The target is a beta-lactamase-inhibitor-like PepSY-like domain-containing protein from Methylobacter.

Target sequence: MRKYFLNLIFAIWAISSISVNAELLTKESIPEKIMTEIYKRHPDALKIKAEQKKHFGQELYAIYIKEGENNLIEFYRPTGHFFVSGEKIEGFKMLPPEVEDNLKTAFTTYEIKEAILIPNPNGSGEEYDLSVDSSGNTYSVSVSGKGNIIKKVRY

Starting minibinder sequence: DKQEEVIRNVAKNFLYLAKYFNDKEMFKIYEEYVKEVENAPRSEKMKVVRKYRRKMQKRVLKVEKERQ

This is the structural model for those sequences.
């Protein structure tokens, strides 16, 4: 009797552990309307992955696309409409200084590995997405235009 | 107005960078940005912002490399 419960518990635990891991969404999890628009804009798109995000008060899909040697990040509304391309920031001193202050509060130690500027094409304002390494983990960090951390997700 | 907030925050960041590096070219970029963005039509102001961000980013990277 204990053997059967142990096996069942391990199976349930293993399934639950997989669902806890922070993974990017695969193509099967991306709304078909978004996939159609991606291939229309990028006929040769490869290795498409997605992440659900909230920016400018709306739900968005952040779509990571490999196109030849280029690695693109594009944001789509759930309706399938393209919203905006992310702009890679090189030189992390270009980020608002409040970002560094808030990262120090949120992490003991950290290193910014990538920063993406997200402009609002339908108005004004900007937000940021950061890839941050801290203590052997990598985090996806969403940041407001004033440098406040909106969301932190461990991969 | 969130556009005006971005314009002001960019100006503050440029001035911060110029002071942080004590770099004359960064002060020049800051001054040119403020003048050009004020004179631009509203529909063009964010293009001016992006133009000067690229200029400042290039200058910051150059200065960091020179001070290695």
């Amino acid at each position: 009797m204990r053997k059967y419960f142990l096996n069942l518990i391990f199976a349930i635990w293993a399934i639950s552990s997989i669902s806890v891991n922070a993974e990017l969404l695969t193509k099967e999890s991306i709304p078909e309307k978004i996939m159609t628009e991606i291939y229309k804009r990028h006929p040769d798109a490869l290795k498409i992955k997605a992440e659900q995000k909230k920016h400018f008060g709306q739900e968005l899909y952040a779509i990571y696309i490999k196109e030849g040697e280029n690695n693109l990040i594009e944001f789509y509304r759930p309706t399938g409409h393209f919203f905006v391309s992310g702009e890679k920031i090189e030189g992390f001193k270009m980020l608002p200084p409040e970002v560094e202050d808030n990262l120090k509060t949120a992490f003991t130690t950290y290193e910014i590995k990538e920063a993406i500027l997200i402009p609002n094409p339908n108005g004004s304002g900007e937000e940021y997405d950061l890839s941050v390494d801290s203590s052997g983990n990598t985090y996806s960090v969403s940041v407001s235009g004033k440098g406040n951390i909106i969301k932190k997700v461990r991969y | 107005d969130k556009q005006e907030e971005v314009i002001r925050n960019v100006a503050k960041n440029f001035l911060y960078l110029a002071k942080y590096f004590n770099d004359k070219e960064m002060f020049k970029i800051y001054e040119e940005y403020v003048k050009e963005v004020e004179n631009a039509p509203r529909s063009e102001k964010m293009k001016v912002v992006r133009k000067y961000r690229r200029k400042m980013q290039k200058r910051v990277l150059k200065v960091e490399k020179e001070r290695q």

All structures and binding outcomes described here are computed predictions, not measurements.

## Trial 1: Leu17Phe

Leu17Phe, in the binder's first helix, gives a poorer predicted binder than the starting design, which remains the current lead. Neither sequence is placed reliably on the target, so contacts cannot explain the cost of the larger, aromatic side chain.

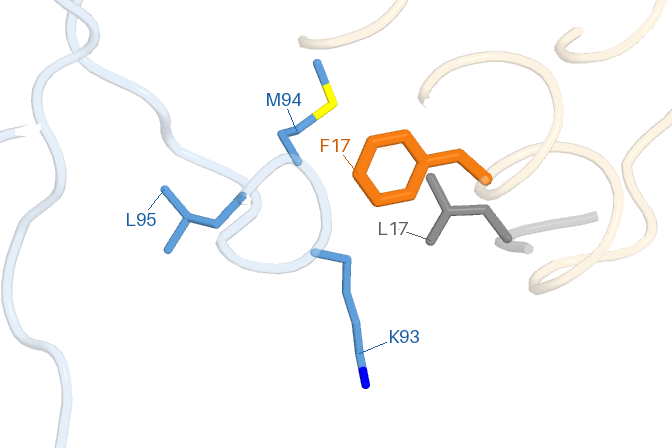
Leu17Phe, with the old side chain in gray, the new one in orange, and target Lys93, Met94 and Leu95 in blue. The close-ups each come from a single predicted structure, whose polar contacts are dashed; some don't hold up in repeat predictions, and the text doesn't count them.

## Trial 2: Arg53Asn

With Arg53Asn in helix 3, the design is a poorer predicted binder. A long, positive side chain becomes short and neutral, but both poses are too uncertain to show what is lost.

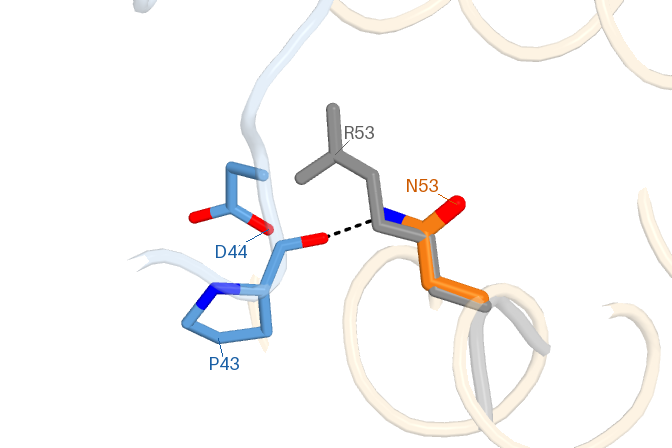
Arg53Asn near target Pro43 and Asp44, with the old binder overlaid on the new pose.

## Trial 3: Tyr16His

Tyr16His, in helix 1, makes a far better predicted binder and becomes the current lead. The design now adopts a well-defined pose, with His16 resting against target Pro97. The smaller ring may fit beside the proline more easily, though there is no dependable tyrosine pose for comparison.

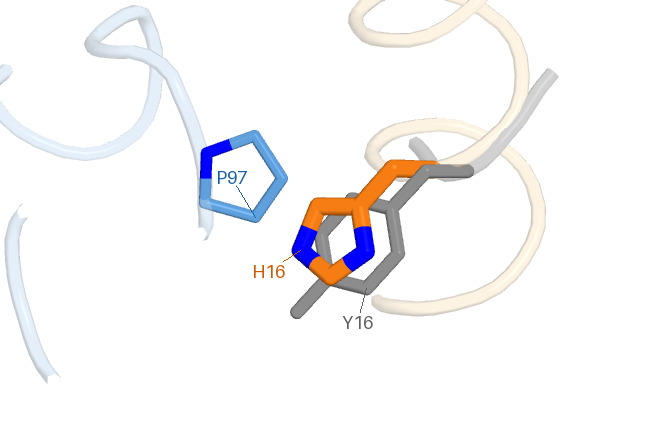
Tyr16His beside target Pro97.

## Trial 4: Lys2Pro

The Lys2Pro variant is a poorer predicted binder than the current lead. At the start of helix 1, both residues lie against target Ser124, so the contacts leave the drop unexplained. Lysine's flexibility or charge may suit this loop better.

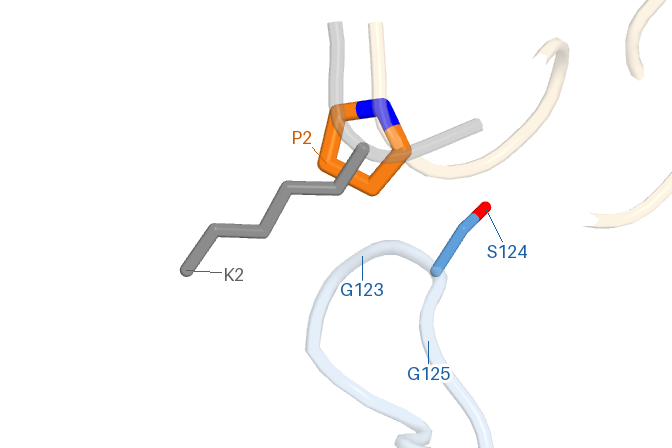
Lys2Pro alongside target Gly123, Ser124 and Gly125.

## Trial 5: Asn13Gln/Leu61Met

Asn13Gln/Leu61Met yields a far poorer predicted binder. In the current lead, Asn13 on helix 1 grazes target Pro96 and Pro97, while Leu61 on helix 3 leans on target Glu90. Both mutations lengthen the side chain while keeping similar chemistry, yet the pose becomes uncertain. Either could be responsible.

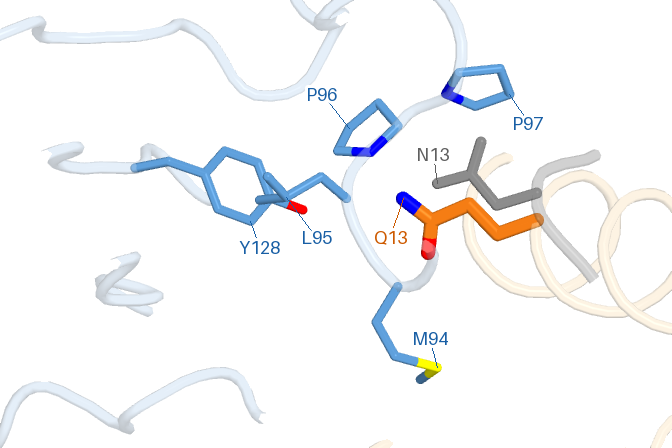
Asn13Gln with target Met94, Leu95, Pro96, Pro97 and Tyr128.

## Trial 6: Arg53His/Gln57Ala

Changing helix 3 by Arg53His/Gln57Ala produces a far poorer predicted binder, with no reliable placement. In the current lead, Arg53 lies against target Leu117 and forms a salt bridge with Glu126. Binder Gln57 hydrogen-bonds to the target's Glu90 backbone and contacts Met94. Histidine is shorter than arginine and mostly neutral, and alanine's side chain cannot hydrogen-bond, so both polar links are probably lost.

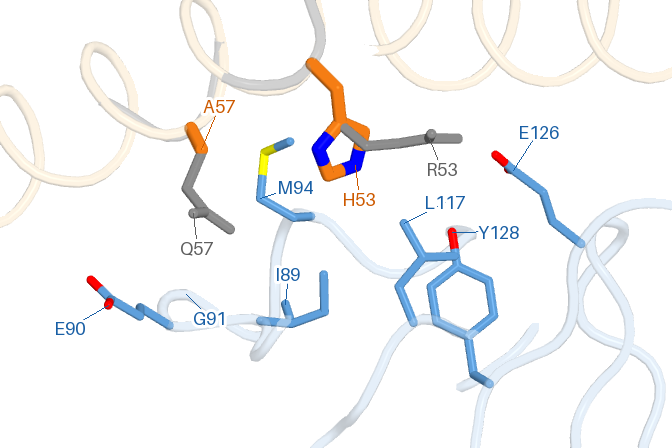
Arg53His/Gln57Ala overlaid on the earlier pose, near target Glu90, Met94, Leu117 and Glu126.

## Trial 7: Val6Phe

Val6Phe, in helix 1, results in a far poorer predicted binder and is not kept. Valine contacts target Glu126, and phenylalanine reaches Gly125 as well. The contacts do not account for the decline, but touching more of this loop evidently does not guarantee a gain.

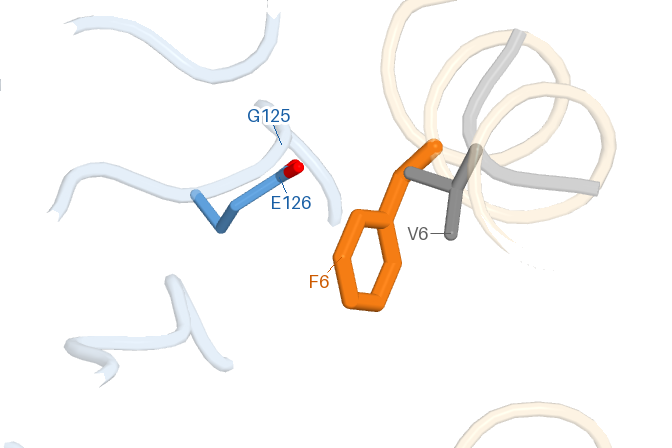
Val6Phe next to target Gly125 and Glu126.

## Trial 8: Arg54Gln/Gln57Glu

The helix 3 pair Arg54Gln/Gln57Glu gives a better predicted binder and joins His16 in the current lead. Position 54 gives up a marginal contact with target Glu87. Glu57 keeps the hydrogen bond to the target's Glu90 backbone, adds bonding to the Gly91 backbone, and sits against Glu90 and Met94. Nearby, binder Leu61 gains contact with target Gly91, while binder Val60 leaves target Met94.

A carboxylate is well suited to accepting hydrogen bonds from a loop's backbone NH groups. That may explain the gain, although neither mutation is tested alone.

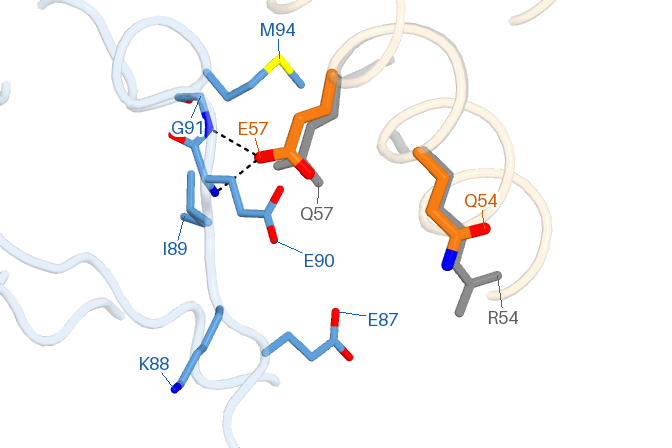
Arg54Gln/Gln57Glu with target Glu87 through Gly91 and Met94.

## Trial 9: Arg53Leu/Met56Lys

Arg53Leu/Met56Lys is a far poorer predicted binder than the current lead, and its pose is unresolved. Leucine could in principle still meet target Leu117, but it cannot replace arginine's salt bridge to target Glu126. One turn along helix 3, lysine puts a charge where Met56 makes a hydrophobic contact with target Met94. Either mismatch could be enough.

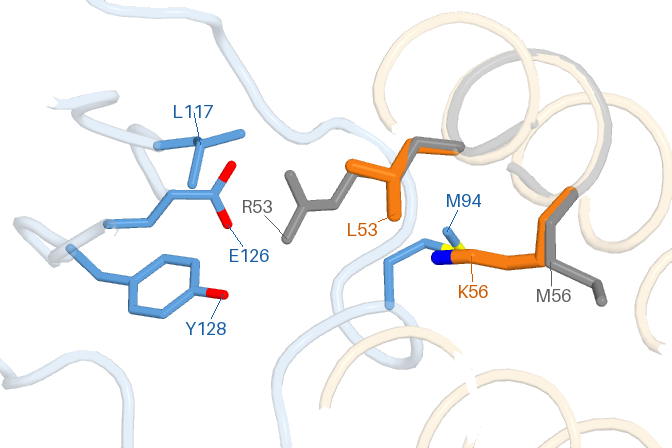
Arg53Leu/Met56Lys superimposed on the earlier pose, with target Met94, Leu117, Glu126 and Tyr128.

## Trial 10: Glu5Met/Glu57Arg

Introducing Glu5Met/Glu57Arg leaves a far poorer predicted binder that no longer docks convincingly. On helix 1, methionine removes the charge that pairs Glu5 with target Lys146. On helix 3, arginine puts a bulky hydrogen-bond donor in place of the acceptor facing the target's Glu90 and Gly91 backbone. Both are plausible costs, and this trial cannot separate them.

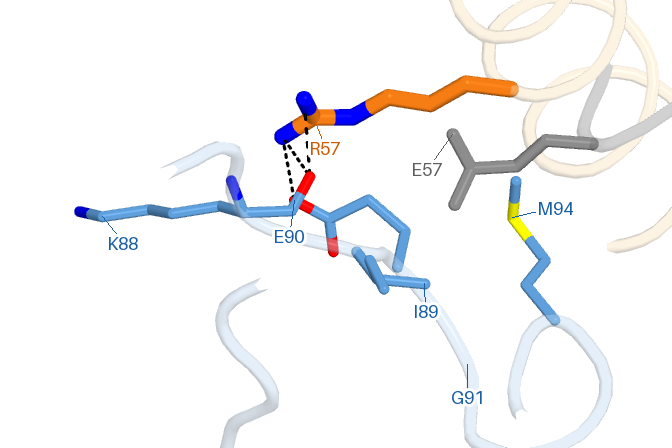
Glu57Arg with target Lys88 through Gly91 and Met94.

## Trial 11: Val6Leu/Leu17Phe

The design carrying Val6Leu/Leu17Phe is a far poorer predicted binder. In the current lead, these helix 1 residues meet separate patches: Val6 touches target Gly125 and Glu126, and Leu17 touches target Lys93 and Met94. Larger side chains may crowd either patch, but the variant offers no trustworthy pose to confirm this.

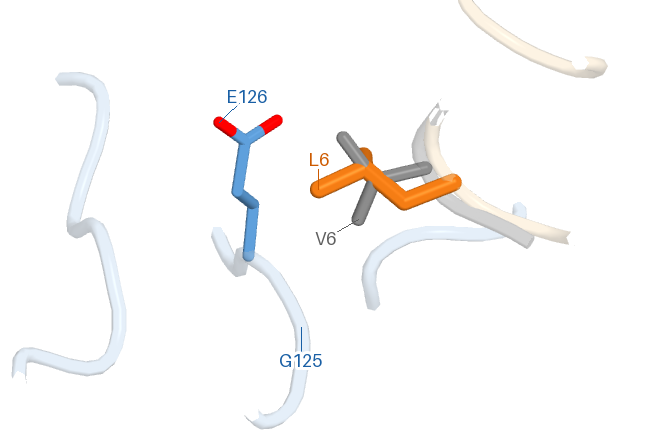
Val6Leu overlaid on the earlier pose, beside target Gly125 and Glu126.

## Trial 12: Val6Phe/Asn9Arg

Val6Phe/Asn9Arg, in helix 1, makes a better predicted binder, and both mutations pass into the current lead. Phe6 contacts target Leu117 and Glu126, whereas valine meets Gly125 and Glu126. Asn9 only brushes target Gly145, but Arg9 settles against it and forms a salt bridge with target Glu126.

Binder Arg53 switches its own salt bridge from target Glu126 to Glu87. Meanwhile, binder Glu5 loses its pairing with target Lys146, and binder Phe21 loses contact with target Lys93.

Val6Phe alone fares badly in trial 7, so the ring may need Arg9 or the intervening helix 3 mutations to fit. Alternatively, Arg9 may simply outweigh its cost.

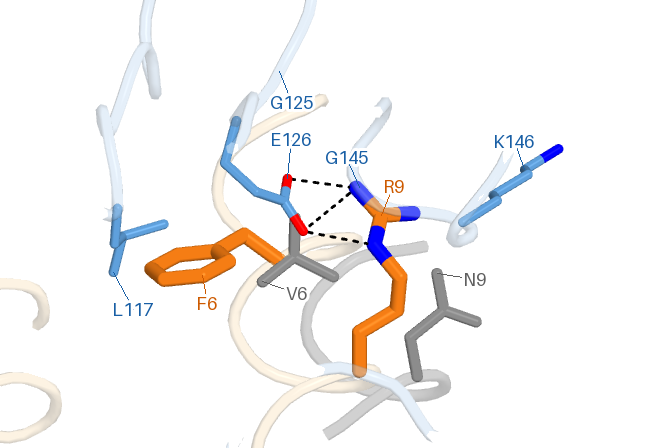
Val6Phe/Asn9Arg among target Leu117, Gly125, Glu126, Gly145 and Lys146.

## Trial 13: Asn13Val/Glu57His

With Asn13Val/Glu57His, the design is a far poorer predicted binder and lacks a settled pose. In the current lead, Asn13 hydrogen-bonds to the target backbone at Met94, as Glu57 does at Glu90 and Gly91. Valine's side chain has no polar group and histidine lacks glutamate's negative charge, so either attachment may fail.

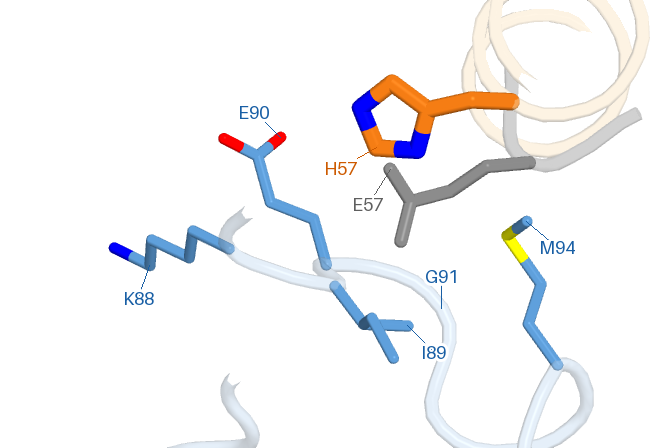
Glu57His with target Lys88 through Gly91 and Met94.

## Trial 14: Phe6Trp/Phe14Gln

Phe6Trp/Phe14Gln, in helix 1, gives a poorer predicted binder. Trp6 lies along target Ser124, Gly125 and Glu126 and hydrogen-bonds to Glu126, but lacks phenylalanine's contact with Leu117. Gln14 gives up Phe14's faint contact with target Met94.

The surrounding contacts also shift. Binder Arg9 loses its salt bridge to target Glu126 and touches Lys146, while binder Arg53 pairs with Glu126 again. Binder Gln3 replaces Lys2 against target Ser124, and binder Arg50 leaves target Glu87. This rearrangement may outweigh the new hydrogen bond, though losing the hydrophobic Phe14 could also unsettle the binder's fold.

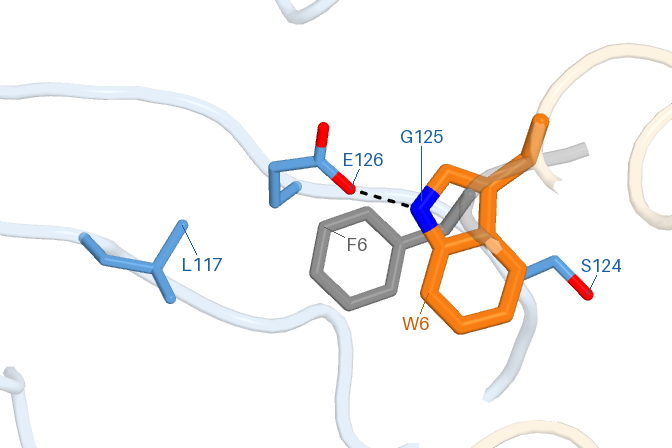
Phe6Trp with target Leu117, Ser124, Gly125 and Glu126.

## Trial 15: Asn13Lys/Glu57Tyr

The Asn13Lys/Glu57Tyr variant is a far poorer predicted binder, and its position on the target is uncertain. As in trial 13, the mutations replace side chains that bond to the target backbone at Met94, Glu90 and Gly91. A long amine and a bulky phenol can hydrogen-bond, but probably not with the same geometry.

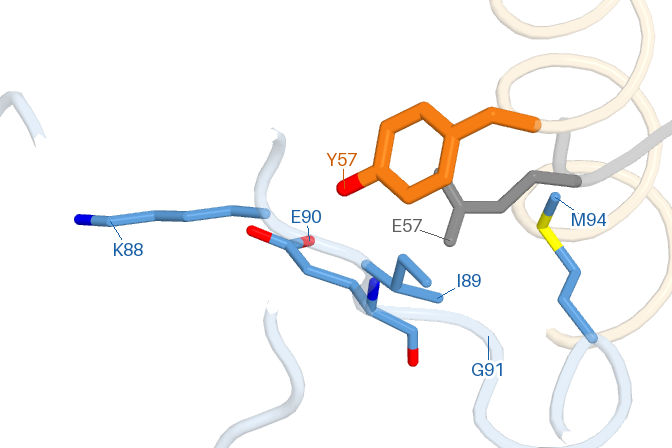
Glu57Tyr with target Lys88 through Gly91 and Met94.

## Trial 16: Glu64Gln

Glu64Gln, late in helix 3, is a comparable predicted binder and is not carried forward. Both side chains only skim target Lys93, suggesting that the charge matters little at this edge of the interface.

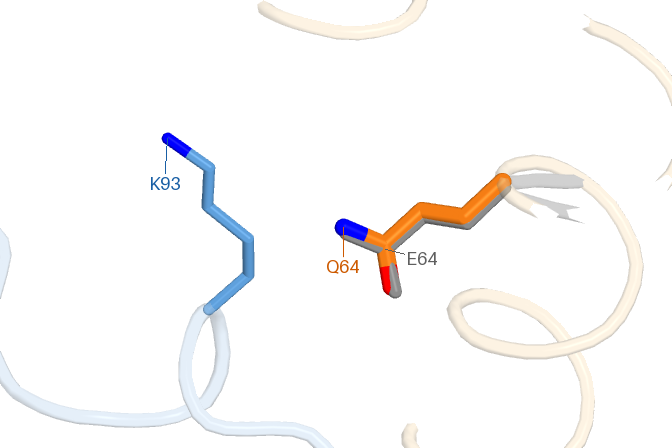
Glu64Gln near target Lys93.

## Trial 17: Leu17Gln

Leu17Gln turns the current lead into a far poorer predicted binder. Leu17 on helix 1 rests against target Lys93, presumably along its hydrocarbon stretch, and with glutamine no clear pose remains. A polar amide probably cannot supply the same hydrophobic packing.

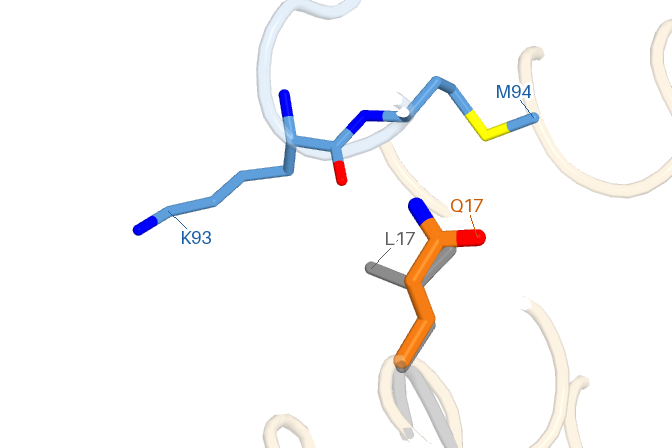
Leu17Gln superimposed on the earlier pose, with target Lys93 and Met94.

## The final design

The best design comes from trial 12 and carries Val6Phe/Asn9Arg/Tyr16His/Arg54Gln/Gln57Glu. It is a far better predicted binder than the start, with a confidently modelled interface.

Final sequence: DKQEEFIRRVAKNFLHLAKYFNDKEMFKIYEEYVKEVENAPRSEKMKVVRKYRQKMEKRVLKVEKERQ

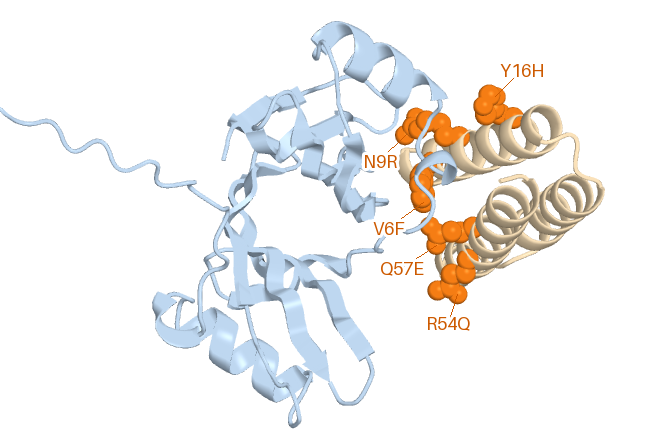
The final complex, with the target in pale blue, the binder in pale orange, and side chains that differ from the start as orange spheres.

## What the predictions favor

On binder helix 1, the predictions favor histidine at 16 against target Pro97, the only gain traced to a single mutation. They also favor leucine at 17 against target Lys93, over both glutamine and phenylalanine. Asn13 offers a short amide to the target's Met94 backbone, and lysine is preferred to proline at 2. Phe6 and Arg9 are best kept together, with the ring on target Leu117 and the positive charge at Glu126.

On helix 3, the favored arrangement has a compact hydrogen-bond acceptor, Glu57, at the target's Glu90 and Gly91 backbone. Arg53 supplies a long, positive side chain for target Glu87 and Leu117, while hydrophobic Met56 covers target Met94 and Leu61 lies over target Glu90 and Gly91. These preferences, like that for Asn13, rest on paired mutations and are individually less certain.

The predictions argue against bulky or positive residues at binder position 57, removing the charge at 53, adding one at 56, replacing Asn13, or enlarging position 6 on its own. Position 64 accepts either glutamate or glutamine.